# A minibinder against a TetR family C-terminal domain

The starting design was a 90-residue minibinder that laid two helices, an aromatic-rich loop and a short third helix against a largely helical target, a TetR family transcriptional regulator C-terminal domain-containing protein from an unclassified Actinomadura.

Target sequence: MARGFARGLAGDADRALLTLELLTLAQRVPQIKVCFTEHHARFAEQLRVLLLEIAGDGADAERRAGSAAAGLAALVDGLVLHWTLSDTGFDLEARLLDAVSALVRGLR

Starting binder sequence: GKKKKLKAADDEAKKLFLEFLQSLIDILEELLDDDEGDDEDLNELFEKIVKFLAKVVKSADFGDFDDDFAGFFYFYFAPFPFPFLKIIIN

Co-folded model of the target and the binder:
């Protein structure tokens, strides 16, 4: 699963470029931007629910899970963006694994 | 337990992603049907994107996402970390 994911990203620069073009288009076409915003909101909620299982039952658990979900989404987007812009193409899978691990440990 | 919850979350995330792609296709097809008139380059971009997204959706309709394909489209818009969360939580 994780290995195939990283291999897919590394092996298809044309798909990555077209994805970036779609993001650029979203800034010019309001209907597309709304579609992205609604998707991000639904996705962030799903991620929050999952991370809440890790955060536990503490008084602050819901706030911590919500913050972690937002941070995780931004972390993934940022690493992928930097990888796409990098000529050297750093090891995205290794960096994602390290970053997600650190976030999950901090959430516990 | 936890593995079942993570798998259910992953399945829901894939469903949400497919719904998102279909929504994008529907929007772009409506924009192509409008009488835009004067921007041929923009219409060509819309058609290219629609063809690409439709191919992605069709691939998913023939079975589960393979790891290469699902990972490619999760990196910007979806709950990408679920496979890594499964590994880390265990």
């Amino acid at each position: 699963m994780a290995r195939g994911f990283a291999r897919g990203l590394a092996g298809d620069a044309d798909r990555a470029l077209l994805t970036l073009e779609l993001l650029t288009l979203a800034q010019r076409v309001p209907q597309i931007k709304v579609c992205f915003t609604e998707h991000h909101a639904r996705f962030a909620e799903q991620l929050r629910v999952l991370l809440l299982e890790i955060a536990g039952d503490g008084a602050d658990a819901e706030r911590r899970a919500g913050s972690a979900a937002a941070g995780l989404a931004a972390l993934v987007d940022g690493l992928v963006l930097h990888w796409t812009l990098s000529d050297t193409g750093f090891d995205l899978e290794a960096r994602l694994l390290d970053a997600v691990s650190a976030l999950v440990r901090g959430l516990r | 337990g936890k593995k079942k919850k993570l798998k259910a979350a992953d399945d829901e995330a894939k469903k949400l992603f497919l719904e998102f792609l279909q929504s994008l296709i529907d929007i772009l097809e409506e924009l192509l049907d409008d009488d835009e008139g004067d921007d041929e380059d923009l219409n060509e971009l819309f058609e290219k994107i629609v063809k690409f997204l439709a191919k992605v959706v069709k691939s998913a309709d023939f079975g589960d996402f393979d790891d290469d394909f699902a990972g490619f489209f999760y990196f910007y818009f979806a709950p990408f970390p679920f496979p890594f969360l499964k590994i880390i939580i265990n």

All structures and outcomes here were computed, and none came from an experiment. Each variant was made from, and compared with, the best design so far, called the baseline.

## The loop and its flanking helices

The predicted verdict on D68A/F80Y was roughly neutral for binding. In the binder's loop, Ala68 gave up the aspartate's contact with target Gly8. Position 80 moved from target Val76 to Phe43 and Leu47, while binder Pro79 left Phe43, suggesting an even exchange of packing.

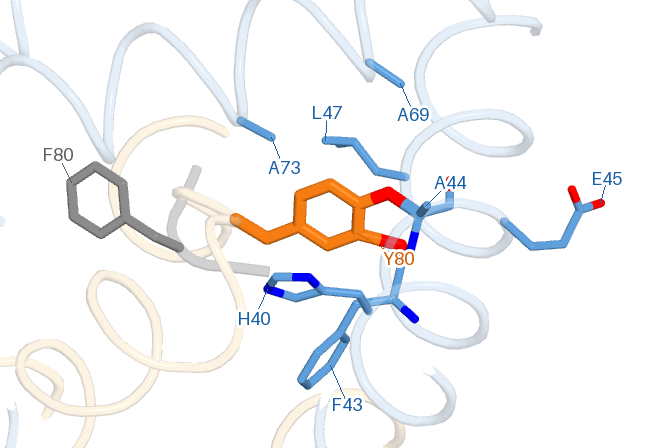
F80Y near target Phe43 and Leu47, with the old side chain (gray) overlaid on the new pose, the new side chain orange and target residues blue. Dashes in these pictures mark polar contacts in a single prediction; the text goes by what most predictions agree on, which may be fewer bonds.

With F17H/L28R/L85I in place, the binder was predicted to underperform the baseline. Binder Arg28 lost the leucine's packing against target Ile32, and binder Leu24 left target Cys35 and Phe36. Position 17 still grazed target His39, and position 85 packed more closely on target Leu50. A charge at a nonpolar contact was a plausible, but not isolated, cause.

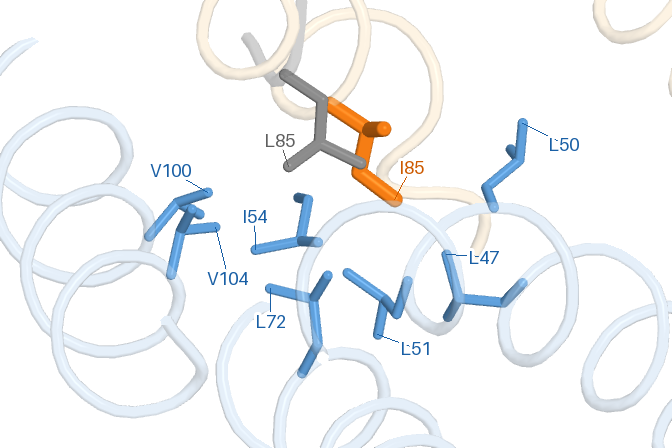
L85I among target Leu50, Ile54, Leu72 and Val100.

The computed effect of F20Y on binding was negative. In the binder's first helix, tyrosine kept the phenylalanine's contacts with target Cys35, Phe36 and His39, although binder Phe77 lost its backbone hydrogen bond to His39. The added hydroxyl may have been costly to bury without a partner.

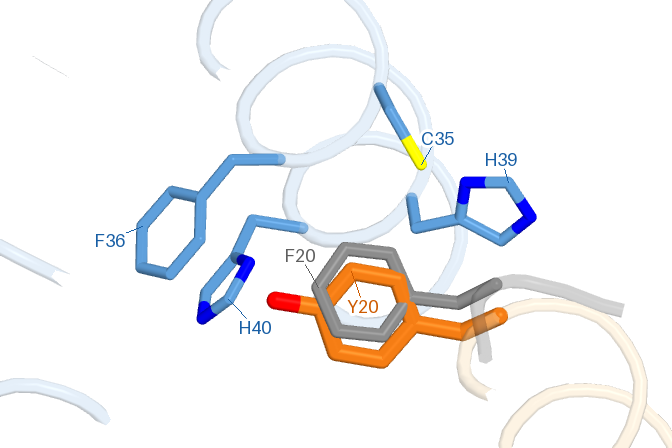
F20Y beside target Cys35, Phe36, His39 and His40.

The L16D variant was expected to bind about as well as the baseline. The first-helix leucine had rested on target Arg42 and Gln46; aspartate instead hydrogen-bonded to Gln46. Binder Glu19 lost its salt bridge to Arg42 while binder Ala9 reached target Leu50, so gains and losses perhaps cancelled.

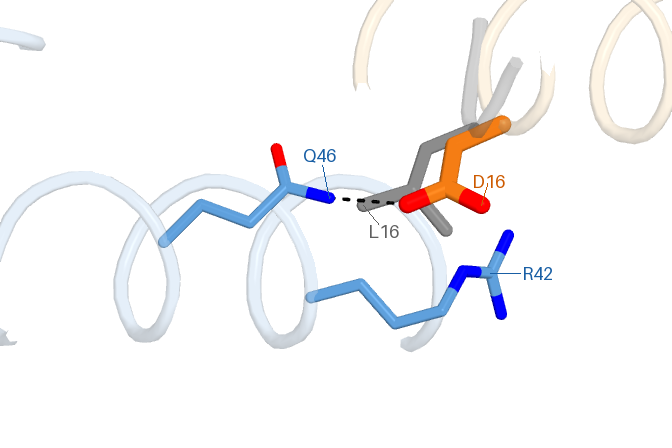
L16D with target Arg42 and Gln46.

The modelled binding of I49N/D67N/Y74R paralleled the baseline. Asn49, in the binder's second helix, still lay against target Leu22, and loop positions 67 and 74 had little contact before or after. Binder Lys48 gained a salt bridge to target Glu21, with no evident net benefit.

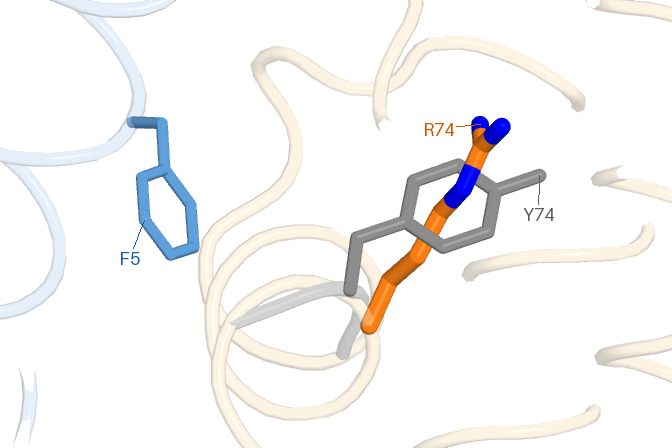
Y74R with target Phe5.

For F84L, the predicted verdict was approximately neutral. The third-helix phenylalanine had packed against target Ala2, Glu93 and Leu97, whereas leucine only brushed target Leu72. The contacts did not explain why this loss was tolerated.

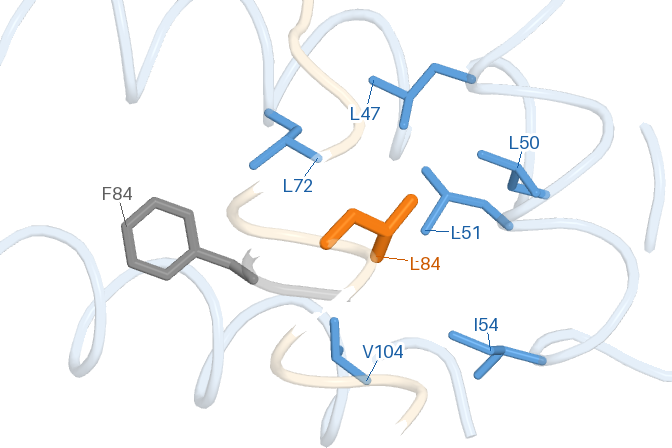
F84L, with the old binder overlaid, near target Leu50, Ile54 and Leu72.

With F77L in place, the binder appeared to match the baseline in predicted binding. The loop phenylalanine had touched target Thr19, Leu23 and Phe36 and made a backbone hydrogen bond to His39. Leucine settled on target Phe43 instead, apparently an adequate nonpolar substitute. The starting design remained the baseline.

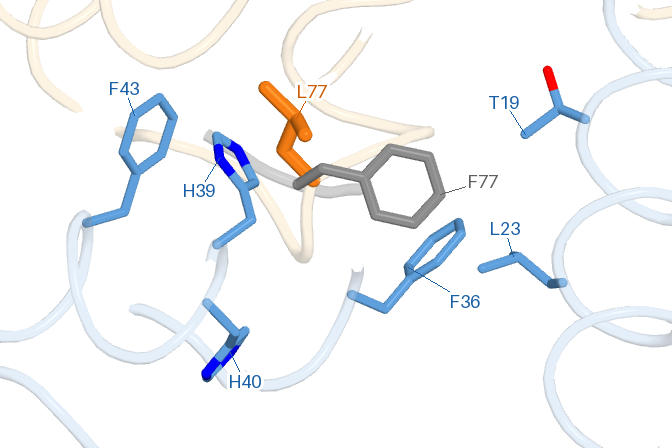
F77L among target Thr19, Leu23, Phe36, His39 and Phe43.

## The second helix and the loop beyond it

The predicted effect of K2L/I49L on binding was positive, and this variant became the baseline. Binder position 2 made no lasting contact either way, and Leu49 only skimmed target Leu18 and Leu22, where isoleucine had packed on Leu22. However, binder Ala9, Leu31 and Leu45 gained contacts with target Leu50, Val29 and Leu22, respectively. The helices may have seated better, though neither mutation could be credited alone.

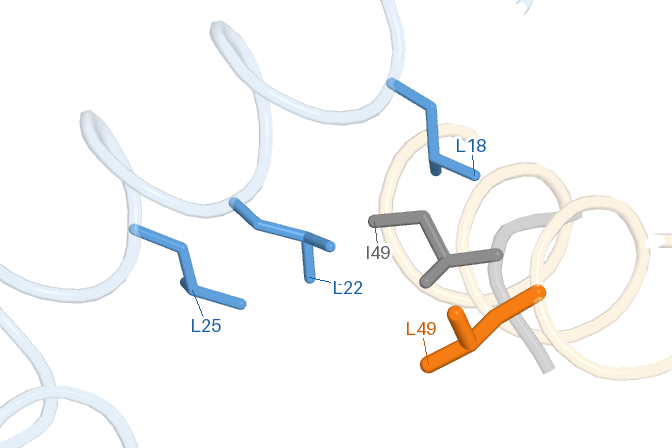
I49L beside target Leu18, Leu22 and Leu25.

The D68P variant was expected to bind more tightly than the baseline and was carried forward. The loop aspartate had no persistent contact in this baseline, and proline merely grazed target Phe5. Binder Leu2, Tyr76 and Phe82 gained packing on target Glu53, Thr19 and Leu47, respectively. Proline restricts the backbone and may have helped by organizing the loop, which the earlier alanine would not have done.

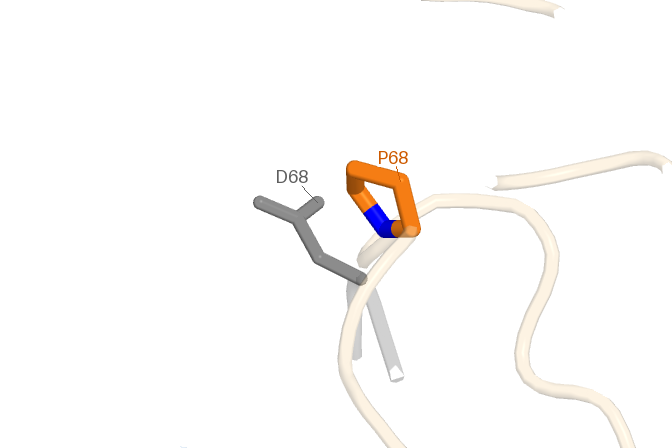
D68P, with no target residue near enough to draw.

## Aromatic side chains across the interface

In computed binding, K5R/F20W/F75D fell far below the baseline, and the pose shifted. Binder Arg5 preserved the salt bridge to target Glu53, and Trp20 kept its predecessor's packing while adding a hydrogen bond to the backbone of target Cys35. Binder Asp75 lost the phenylalanine's contacts with target Leu18, Thr19 and Leu22. Either that loss or the bulk of tryptophan could have been responsible.

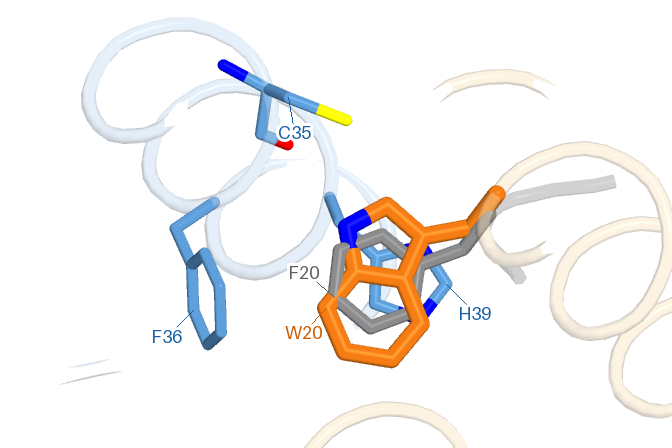
F20W against target Cys35, Phe36 and His39.

The predicted verdict on L24A/F69W was destabilizing for binding, again with a shifted pose. Binder Leu24 had packed on target Ile32, Cys35 and Phe36, a patch that alanine scarcely reached. Binder Trp69 moved to target Leu50, abandoning the phenylalanine's contacts with target Phe5 and Glu93, including a backbone hydrogen bond to Phe5. Either mutation could have unseated the binder.

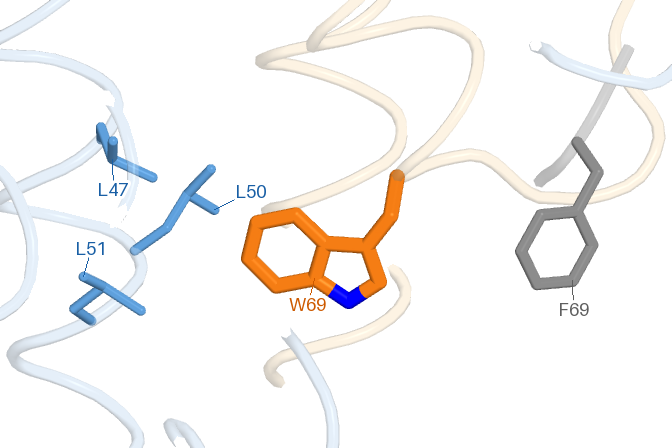
F69W, with the old binder overlaid, near target Leu47, Leu50 and Leu51.

With K5L/F52W in place, the binder was predicted to trail the baseline. Binder Leu5 touched target Leu50 and Glu53 but could not form the lysine's salt bridge. Binder Trp52 kept the contacts with target Arg15 and Leu18, although the pose moved. The missing charge pair and the larger ring were both possible causes.

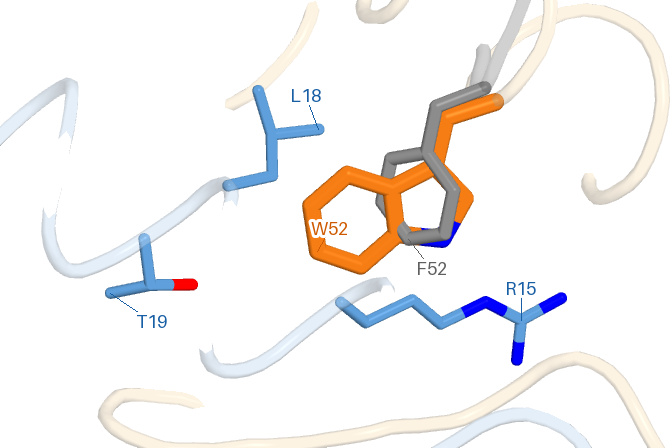
F52W beside target Arg15, Leu18 and Thr19.

## The middle of the loop and the third helix

The computed effect of F52E/Y74P/I88Q on binding was positive, and all three mutations entered the baseline. Binder Pro74 packed against target Asp12, Val80 and Trp83, where tyrosine had made no stable contact. Binder Gln88 gave up target Leu97 but kept Val100, Ser101 and Val104, adding a hydrogen bond to Ser101 and a backbone hydrogen bond to Arg108. Binder Glu52 retained target Leu18 and lost Arg15. The new loop packing and polar bonds plausibly both helped, but their contributions were not separated.

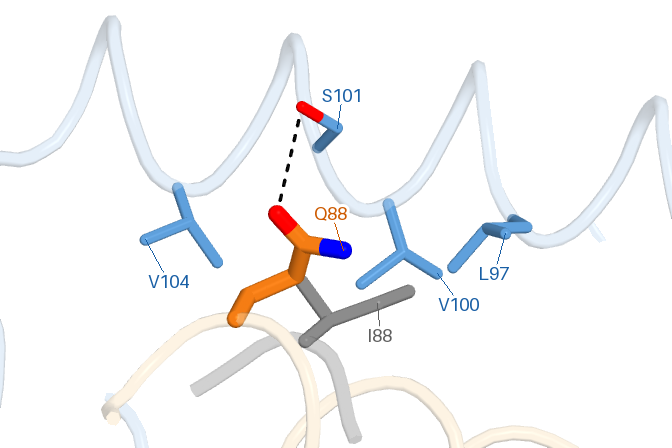
I88Q among target Leu97, Val100, Ser101 and Val104.

The F69E/P74S variant was expected to bind far less tightly than the baseline. Binder Phe69 had rested on target Ala2 and Glu93, and binder Pro74 on target Asp12, Val80 and Trp83. Neither polar replacement held a contact, and the pose shifted. Glutamate may have been repelled by Glu93, while serine lacked the rigid proline ring.

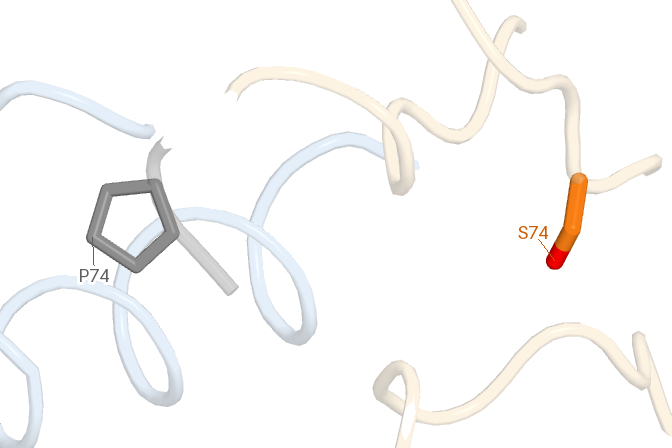
P74S, with the old binder overlaid and no target residue close enough to show.

The modelled binding of A13K/F75W was far weaker than that of the baseline. Binder position 13 still only brushed target Gln46. Binder Trp75 replaced glancing contacts with packing on target Thr19, Leu20, Val80 and Leu81, yet binder Phe72 left target Leu92 and Glu93, and binder Pro74 left target Trp83. The larger ring may have displaced its neighbours, although an effect of the lysine could not be excluded.

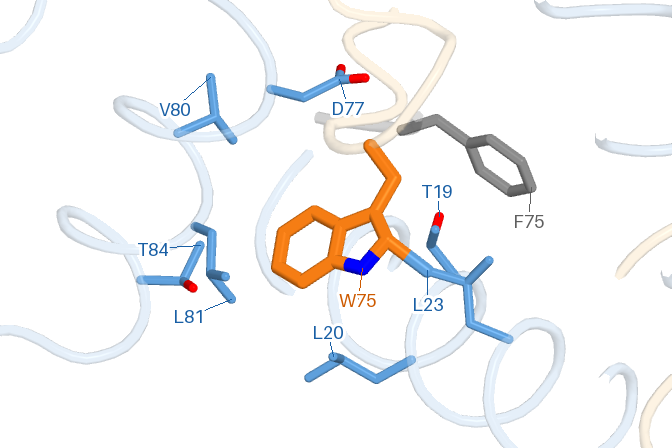
F75W, with the old binder overlaid, near target Thr19, Leu20, Val80 and Leu81.

For F73Y/F75G, the predicted verdict was destabilizing for binding. Binder Tyr73 exchanged packing on target Arg15 for a faint contact with Asp12, and binder Gly75 only grazed target Val76 and Asp77. Binder Phe72 and Pro74 again lost target Glu93 and Trp83, respectively. The phenylalanine at position 75 may have supported the loop's shape, though it was never mutated alone.

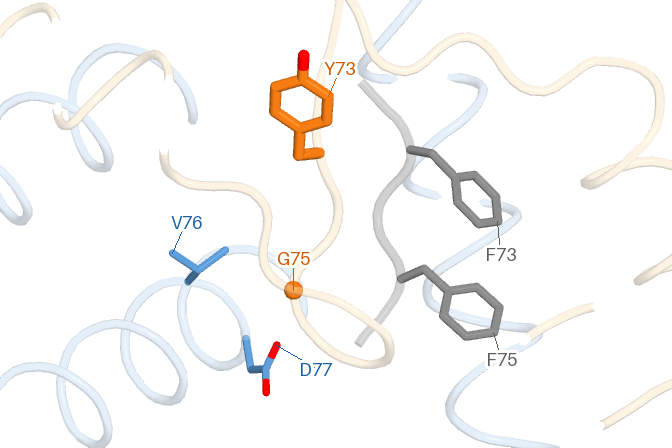
F75G and F73Y, with the old binder overlaid, and target Val76 and Asp77.

## The whole interface

The best design was the starting sequence with K2L/I49L/F52E/D68P/Y74P/I88Q. It was predicted to bind far better than the start, with a confidently modelled interface.

Final binder sequence: GLKKKLKAADDEAKKLFLEFLQSLIDILEELLDDDEGDDEDLNELFEKLVKELAKVVKSADFGDFDDPFAGFFPFYFAPFPFPFLKIQIN

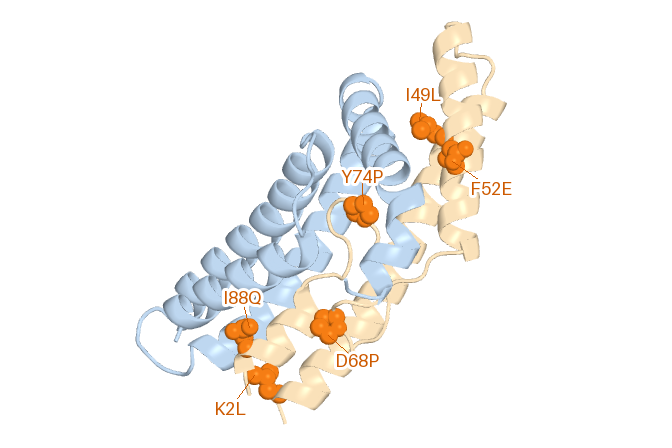
The final complex, with the target pale blue, the binder pale orange and side chains that differ from the start as orange spheres.

Along the binder's first helix, the predictions favored phenylalanine at 20 and leucines at 24 and 28, covering target Ile32, Cys35, Phe36 and His39, with a positive charge at 5 facing target Glu53. The second helix presented leucines at 49 and 53 to target Leu22. In the loop, they favored prolines at 68 and 74 and phenylalanines at 69, 73 and 75. The third helix combined nonpolar packing with a glutamine at 88 that could hydrogen-bond to target Ser101.

Only the preferences for binder Phe20 over tyrosine and Pro68 over aspartate were isolated; the others were inferred from combined mutations or the final contacts. Binder positions 16, 77 and 84 each tolerated a substitution in the starting design. The predictions disfavored a hydroxyl on the ring at 20, along with variants that put charges at 28, 69 or 75, shrank the side chain at 24 or 75, or enlarged an interface phenylalanine to tryptophan.